# Fitting a minibinder to a tRNA pseudouridine synthase

A tryptophan, with its broad two-ring side chain, sits on one of the beta strands at our target site. It belongs to a tRNA pseudouridine synthase from Aphanomyces, and its prospective partner is a 63-residue minibinder.

Target sequence: MATTSPAPAEPAADDGRPRKRNKRDKSYGSYLPLGSALRTYCATVSYDGSGFIGFQLQDLQDANKSNGAAAARTVQRVLEDALKRTTGETIRLRFASRTDKGVHAVGQVIAFASAVAIDDDSNDDTSVFLRAINNRLPDDVVITAMTRRVPADFEPRRQNKAKCYIYRLRHGATRLPLQRHQVWQMAKPLNVDAMVEAAGFLQSDEAQDFRMFTPSKALDEATSTWCTVTKVHLHTDADQILHVQVVGNRFLYKMVRTIVGVLVDVGLGKLTPQQVRDMVTHPTDRTLVAGAPPHGLVLQWIQLKECFEQS

Starting binder sequence: MLLMIHVLPREVDGRSVLYRYIAERDADGRITVEIRADDEGRFRFVERRRVADVDEARALIDS

The predicted pose of the binder on its target:
Amino acid sequence: MATTSPAPAEPAADDGRPRKRNKRDKSYGSYLPLGSALRTYCATVSYDGSGFIGFQLQDLQDANKSNGAAAARTVQRVLEDALKRTTGETIRLRFASRTDKGVHAVGQVIAFASAVAIDDDSNDDTSVFLRAINNRLPDDVVITAMTRRVPADFEPRRQNKAKCYIYRLRHGATRLPLQRHQVWQMAKPLNVDAMVEAAGFLQSDEAQDFRMFTPSKALDEATSTWCTVTKVHLHTDADQILHVQVVGNRFLYKMVRTIVGVLVDVGLGKLTPQQVRDMVTHPTDRTLVAGAPPHGLVLQWIQLKECFEQS
Amino acid sequence: MLLMIHVLPREVDGRSVLYRYIAERDADGRITVEIRADDEGRFRFVERRRVADVDEARALIDS
């Protein structure tokens, strides 16, 4: 017979205060102090996208499709639920970049307003608040840093100056099961030198027309297809993982995955580097090359705009 | 003004330690990178360095 500690038992104290109560934390965040004013918090979030249908909340109809068997999860919902359980507040967070189903992040940037006031503002010590939120997050999401050193009207989506994605792939080798969720693996070897040449045509300090690197149905009249992709860099690490680093000021829907898919087609000999150059210098309405699978893609970091910069 | 906040692992004495970098432009127009290291779930101060521009801040973070 298991003997439980009598956590609800009244203490023997004469003053009526509980003594020797079970210190099991019912909800750590329920006891965080709330001030009278909202403060803007900025945080970095890391997540394994494998268990999610994407970052952004889905509409009500899509959410209902998953009822009954396994609830569809979004990273935003998980974070907002943890914030609610931590602070008692209903918080709608804002974020810098939407990531698609299965895409990972090391450095997603979010912002939210909360009345929590537990740190000395001059030291920006958010560690207690950050730890309380993380205690309410599942194993596949974590807040890695948090700061109040942002303007009250901080809006991460509008203040994105540059983003870096890294795509990981492994080629010409037997697949490794422990990498199946974060590396695109293929048995055929890739001609990396040809891929490097093609990457050079996609990389520019000037804007180029990337309309061929997004599904045509995602385009509308109001959406510019001109993007500045300042880096497309290929590097093979000691574990023989080929990293494709892509840095740009903005990206169209599925654009980075399509860049990687095009580079892989070059590596397979299905496209020449010159054909890739033509895709940005003389784009057509041709059918989009199949994008790389999402599980190889990581949102690595976001650089924010300055208050005085002209965007 | 916040320019960048990034967390990534670094090898220190054979151990992988998470480092937090916060890059900001201060009131006099210089860019400062604050560096902290994870210490049992808290980011302990390591260094604050002035850099000339955003490219130097990025290079410091990527080093």

Every structure and binding effect here is a computed prediction, plausible but unmeasured. Each candidate adds mutations to the best binder so far, called the baseline. The starting design has no reliably predicted position on the target.

Candidate 1 changes leucine 2 to tryptophan, glutamate 24 to tyrosine and arginine 42 to tyrosine. The predicted interaction loses strength against the baseline. Neither design docks convincingly, so no contacts explain the loss.

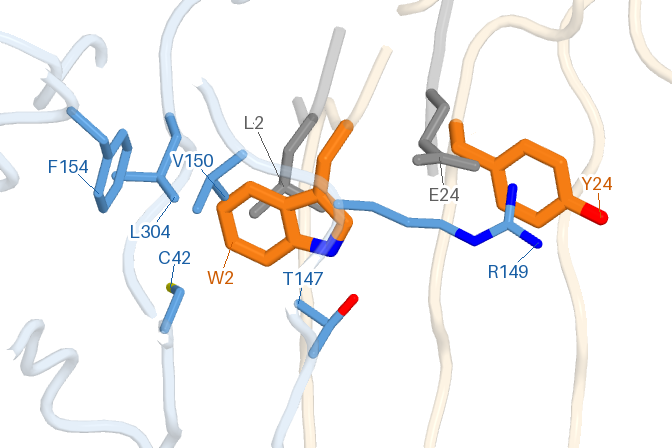
Leucine 2 to tryptophan and glutamate 24 to tyrosine, with old side chains gray, new ones orange, and target residues including Arg149 and Val150 blue. Each close-up shows one of several predicted models, with close polar atoms joined by dashes; the description keeps to bonds found in a majority of the models.

Candidate 2 changes isoleucine's smaller relative, valine 54, to isoleucine, and arginine 58 to leucine. With these mutations, binding is expected to go up. The binder now finds a definite position, with its helix setting Ile54 against target Gln303 and Leu58 against target Trp301. Leucine plausibly suits that ring's nonpolar face, though either mutation could drive the gain. This becomes the baseline.

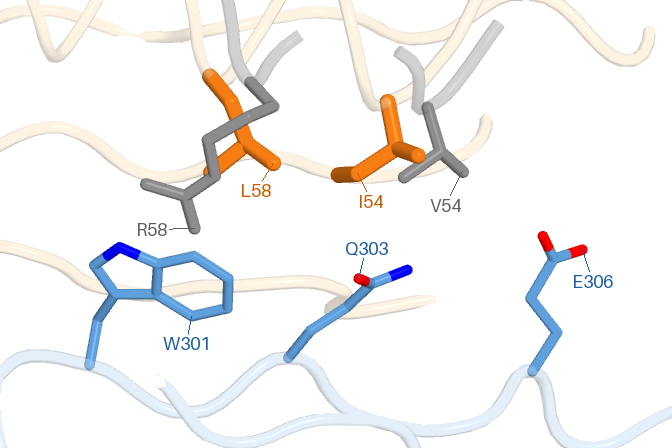
Valine 54 to isoleucine and arginine 58 to leucine, with target Trp301 and Gln303.

Candidate 3, methionine 4 to lysine with leucine 58 to histidine, is predicted to reduce affinity sharply. Both original residues rest on target Trp301, and the variant no longer docks reliably. Replacing two greasy neighbours of the ring with polar ones probably costs too much packing.

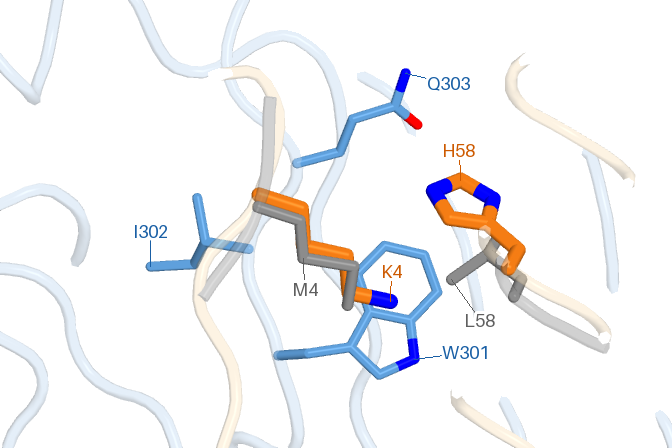
Methionine 4 to lysine and leucine 58 to histidine, with target Trp301, Ile302 and Gln303.

Candidate 4 changes leucine 2 to glutamate and leucine 3 to valine. The modelled complex binds far less tightly than the baseline. Binder Leu2 normally touches target Val150 and Leu304, while binder Leu3 forms a backbone hydrogen bond with that same Leu304. The variant has no clear placement, perhaps because glutamate brings charge to a hydrophobic patch.

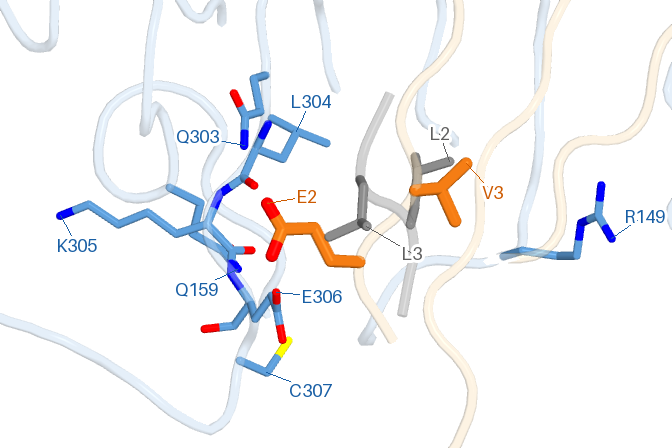
Leucine 2 to glutamate and leucine 3 to valine, overlaid on the earlier design's pose, with target Arg149, Leu304 and Glu306.

Candidate 5 changes leucine 3 and methionine 4 to phenylalanine, and glutamate 24 to aspartate. Judged against the baseline, it confers greatly diminished predicted binding. The baseline's salt bridge from Glu24 to target Arg149 becomes uncertain, along with the whole interface. The rings may crowd the binder's first strand, or the shorter acid may fall short.

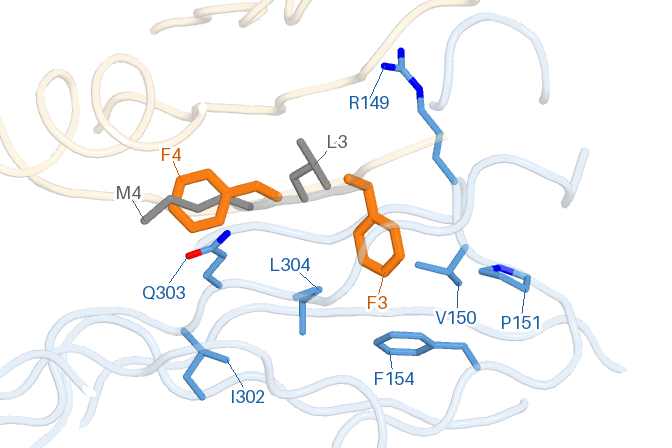
Leucine 3 and methionine 4 to phenylalanine, with target Val150, Ile302 and Leu304.

Candidate 6 changes methionine 1 to isoleucine, isoleucine 5 to tyrosine and isoleucine 54 to serine. Computed binding strength seems much lower than for the baseline. The original residues lean on target Phe308, Thr44 and Gln303, respectively. With all three disturbed, no dependable arrangement emerges, and the blame cannot be divided.

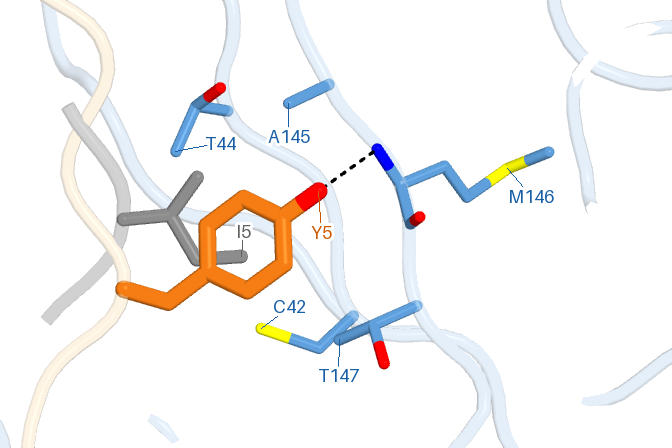
Isoleucine 5 to tyrosine, with target Thr44, Ala145 and Thr147.

Candidate 7 changes isoleucine 22 to glutamine. The predicted interaction gains a great deal of strength over the baseline. Isoleucine only grazes target Arg149, whereas glutamine's amide hydrogen bonds to target Thr147, suggesting that this spot rewards a polar partner. Binder Arg20 also gains a hydrogen bond to the backbone of target Met146, and binder Asp62 settles against target Trp301. The mutation is kept.

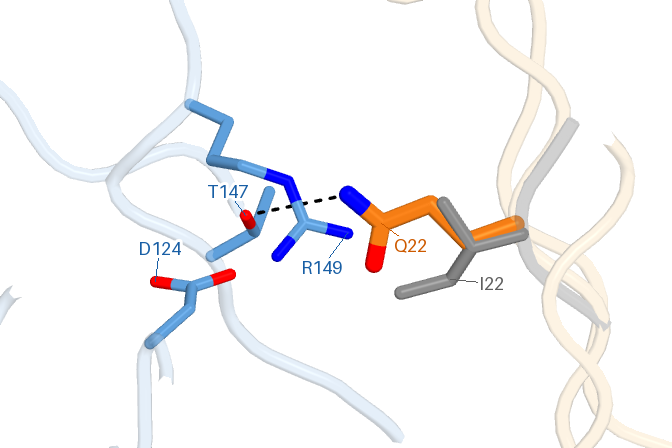
Isoleucine 22 to glutamine, with target Asp124, Thr147 and Arg149.

Candidate 8 changes leucine 2 to aspartate, and binding is expected to go down steeply. Leucine's packing on target Val150 and Leu304 gives way to an unresolved interface. Because this mutation comes alone, it is good evidence that a negative charge sits poorly beside those nonpolar residues.

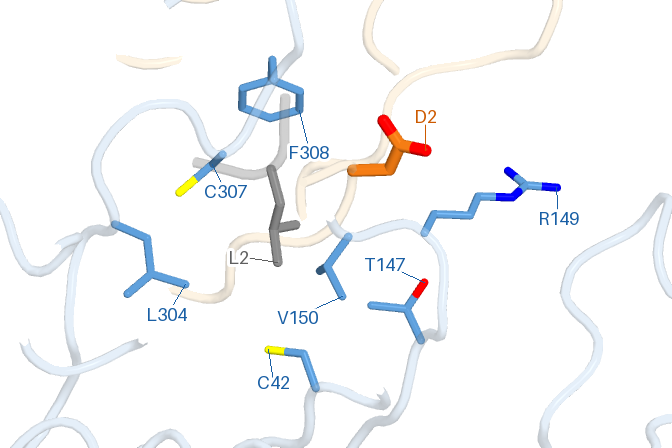
Leucine 2 to aspartate, with target Cys42, Val150 and Leu304.

Candidate 9, arginine 36 to aspartate with leucine 58 to histidine, is predicted to reduce affinity greatly. It removes a positive charge near target Arg149, but the new aspartate finds no lasting partner. His58 still touches target Trp301, while binder Leu2 loses target Val150 and other first-strand contacts shift. Histidine may cover the ring less favourably than leucine, although the contacts do not explain so large a drop.

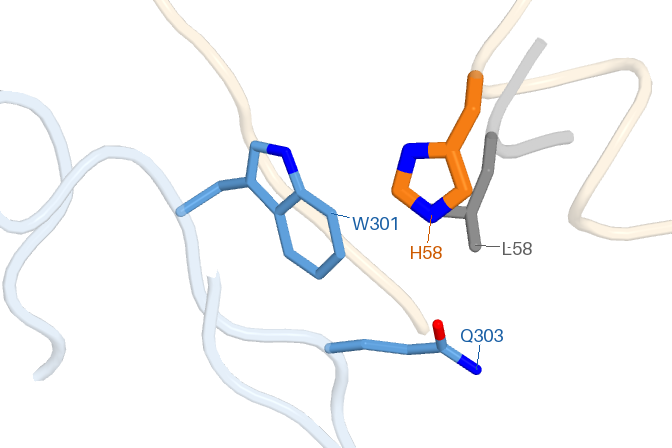
Leucine 58 to histidine, with target Trp301 and Gln303.

Candidate 10 changes methionine 4 and isoleucine 5 to leucine. The modelled complex binds more tightly than the baseline. Position 4 leaves target Trp301 and just brushes Ile302, while binder Ile61 takes up contact with the ring. Position 5 keeps target Thr44 and trades Thr147 for Ala145. Contacts with target Phe308 and Gln300 disappear, so the gain may reflect a better overall fit. Both leucines carry forward.

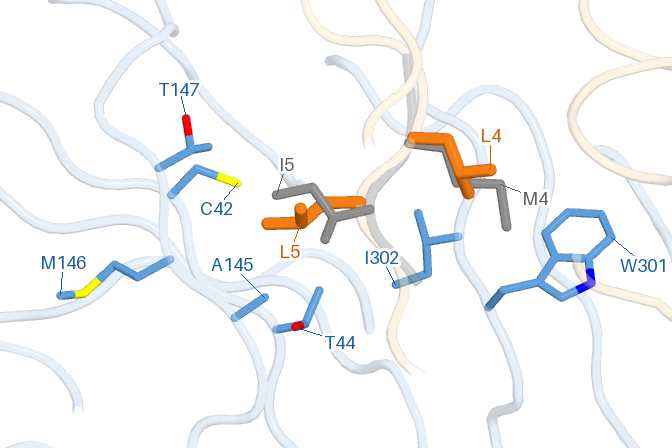
Methionine 4 and isoleucine 5 to leucine, with target Thr44, Ala145, Trp301 and Ile302.

Candidate 11 changes leucine 2 to tyrosine and glutamate 24 to aspartate. Against the baseline, it confers severely diminished predicted binding. Leucine nestles among target Cys42, Val150 and Leu304, and glutamate pairs with target Arg149, but the variant cannot be placed with confidence. Excess bulk, a shortened acid or both could be responsible.

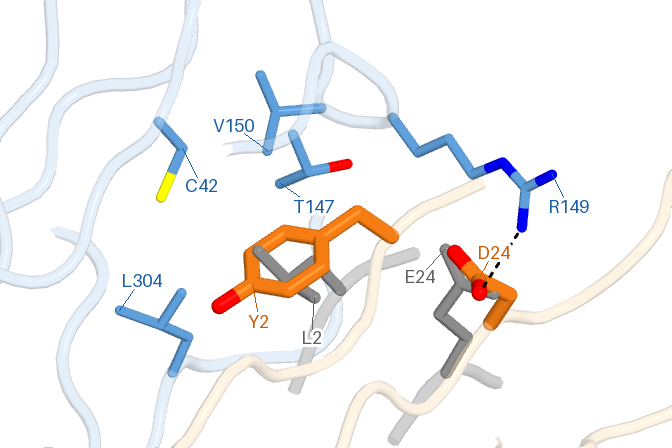
Leucine 2 to tyrosine and glutamate 24 to aspartate, with target Arg149, Val150 and Leu304.

Candidate 12 changes leucine 2 to valine, glutamate 34 to aspartate and aspartate 62 to glutamate. Computed binding strength seems higher than for the baseline. Val2 exchanges leucine's contacts for packing on target Thr147 and a backbone hydrogen bond with Arg149. Position 34 gives up its salt bridge to that arginine, and binder Arg36 no longer lies close to its like charge. Position 62 keeps hydrogen bonds to target Gln245 and Trp301, packs on the ring and adds a salt bridge to Lys231, probably through glutamate's longer reach. All three mutations enter the baseline and share the credit.

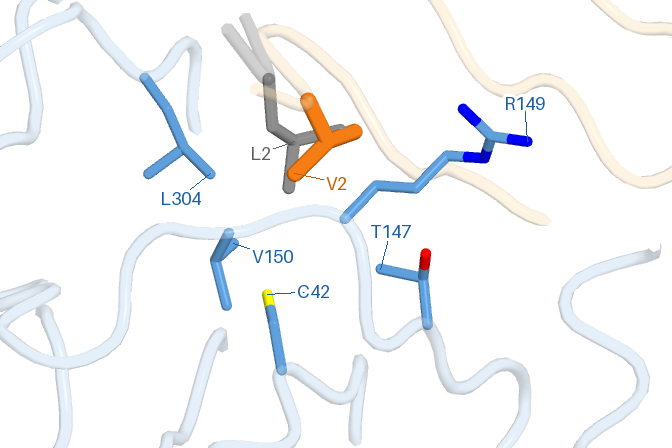
Leucine 2 to valine, with target Thr147, Arg149 and Val150.

Candidate 13 changes leucine 3 to tyrosine. The predicted interaction loses much of its strength against the baseline. Leucine pairs its backbone with target Leu304 and lies against Lys305 and Glu306. With tyrosine the binder has no settled position, which suggests that a large ring is incompatible with this close approach.

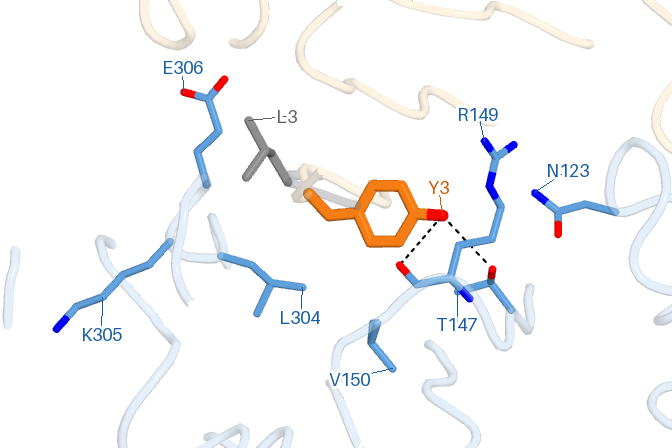
Leucine 3 to tyrosine, with target Leu304, Lys305 and Glu306.

Candidate 14 changes leucines 3 and 58 to phenylalanine, and phenylalanine 43 to isoleucine. Binding is expected to go down sharply. In the baseline, Phe43 only skims target Thr144, while the leucines hold target Leu304 and Trp301. Reliable docking disappears, consistent with another ill-fitting ring at position 3, though the other mutations may contribute.

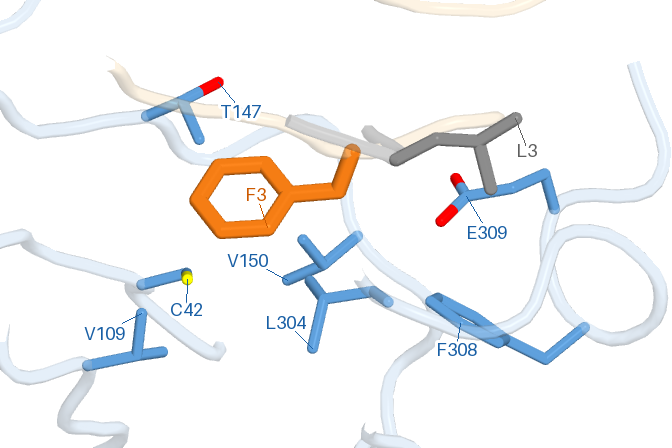
Leucine 3 to phenylalanine, with target Val150, Leu304 and Phe308.

Candidate 15, valine 7 and arginine 20 both to methionine, is predicted to reduce affinity drastically. Valine rests on target Thr144, and arginine lies on target Ala145 while hydrogen bonding to the Met146 backbone. Methionine's side chain cannot donate that bond, which may be why the variant finds no clear position.

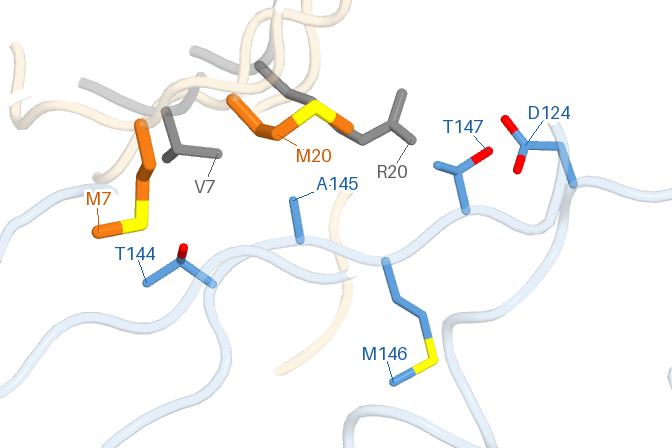
Valine 7 and arginine 20 to methionine, with target Thr144, Ala145 and Met146.

Candidate 16 changes valine 7 to histidine and arginine 36 to threonine. The modelled complex binds much less tightly than the baseline. His7 keeps valine's contact with target Thr144, adds a hydrogen bond to it and reaches Val106, while position 36 loses a faint touch on target Asn123. Binder Arg20 switches its hydrogen bond from the backbone of target Met146 to that of Thr144, and binder Met1 and Leu3 leave target Lys305. These shifts may outweigh the new contacts.

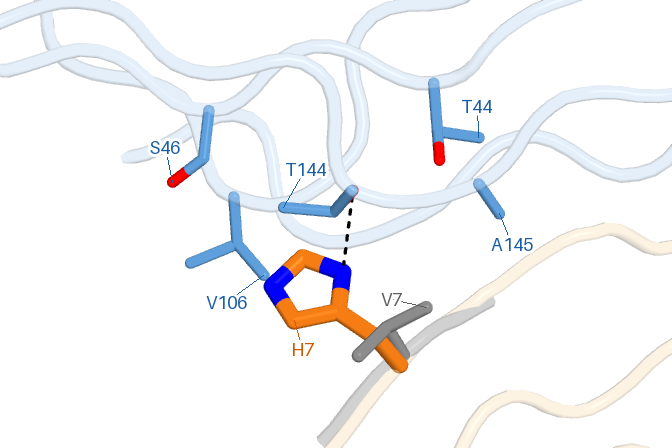
Valine 7 to histidine, with target Val106 and Thr144.

The best design overall is candidate 12, which also carries the mutations of candidates 2, 7 and 10 and is predicted to bind far better than the start.

Final binder sequence: MVLLLHVLPREVDGRSVLYRYQAERDADGRITVDIRADDEGRFRFVERRRVADIDEALALIES

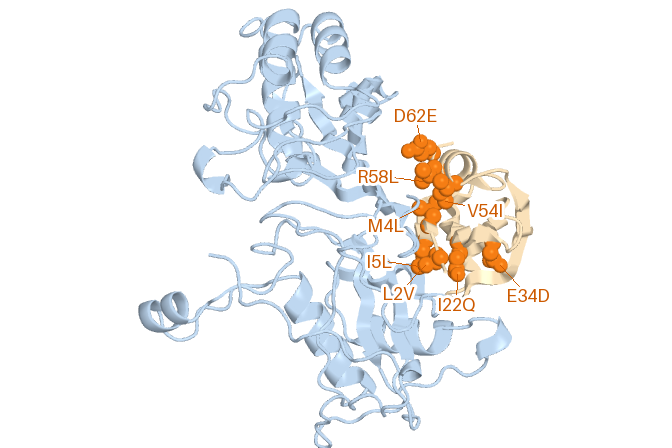
The final complex, with the target pale blue, the binder pale orange and side chains that differ from the start as orange spheres.

So what does this target want? The predictions favor aliphatic side chains near the binder's N terminus. Val2 and Leu3 make backbone hydrogen bonds with target Arg149 and Leu304, Leu5 covers target Thr44, Ala145 and Met146, and Val7 meets target Thr144. On the helix, they favor hydrophobic Leu58 and Ile61 against target Trp301, Ile54 against target Gln303, and an acid at position 62 long enough to reach target Lys231.

On the binder's second strand, they favor polar partners. Gln22, bonded to target Thr147, is the one gain traced to a single mutation. Around it, binder Arg20, Glu24 and Arg25 engage the target's Met146 backbone, Arg149 and Glu306, respectively.

The clearest things to avoid are an acid at position 2 and an aromatic ring at position 3. Rings at position 2, aspartate at 24, histidine at 58 and replacements for Val7 or Arg20 also look unfavourable, though each is seen only alongside other mutations.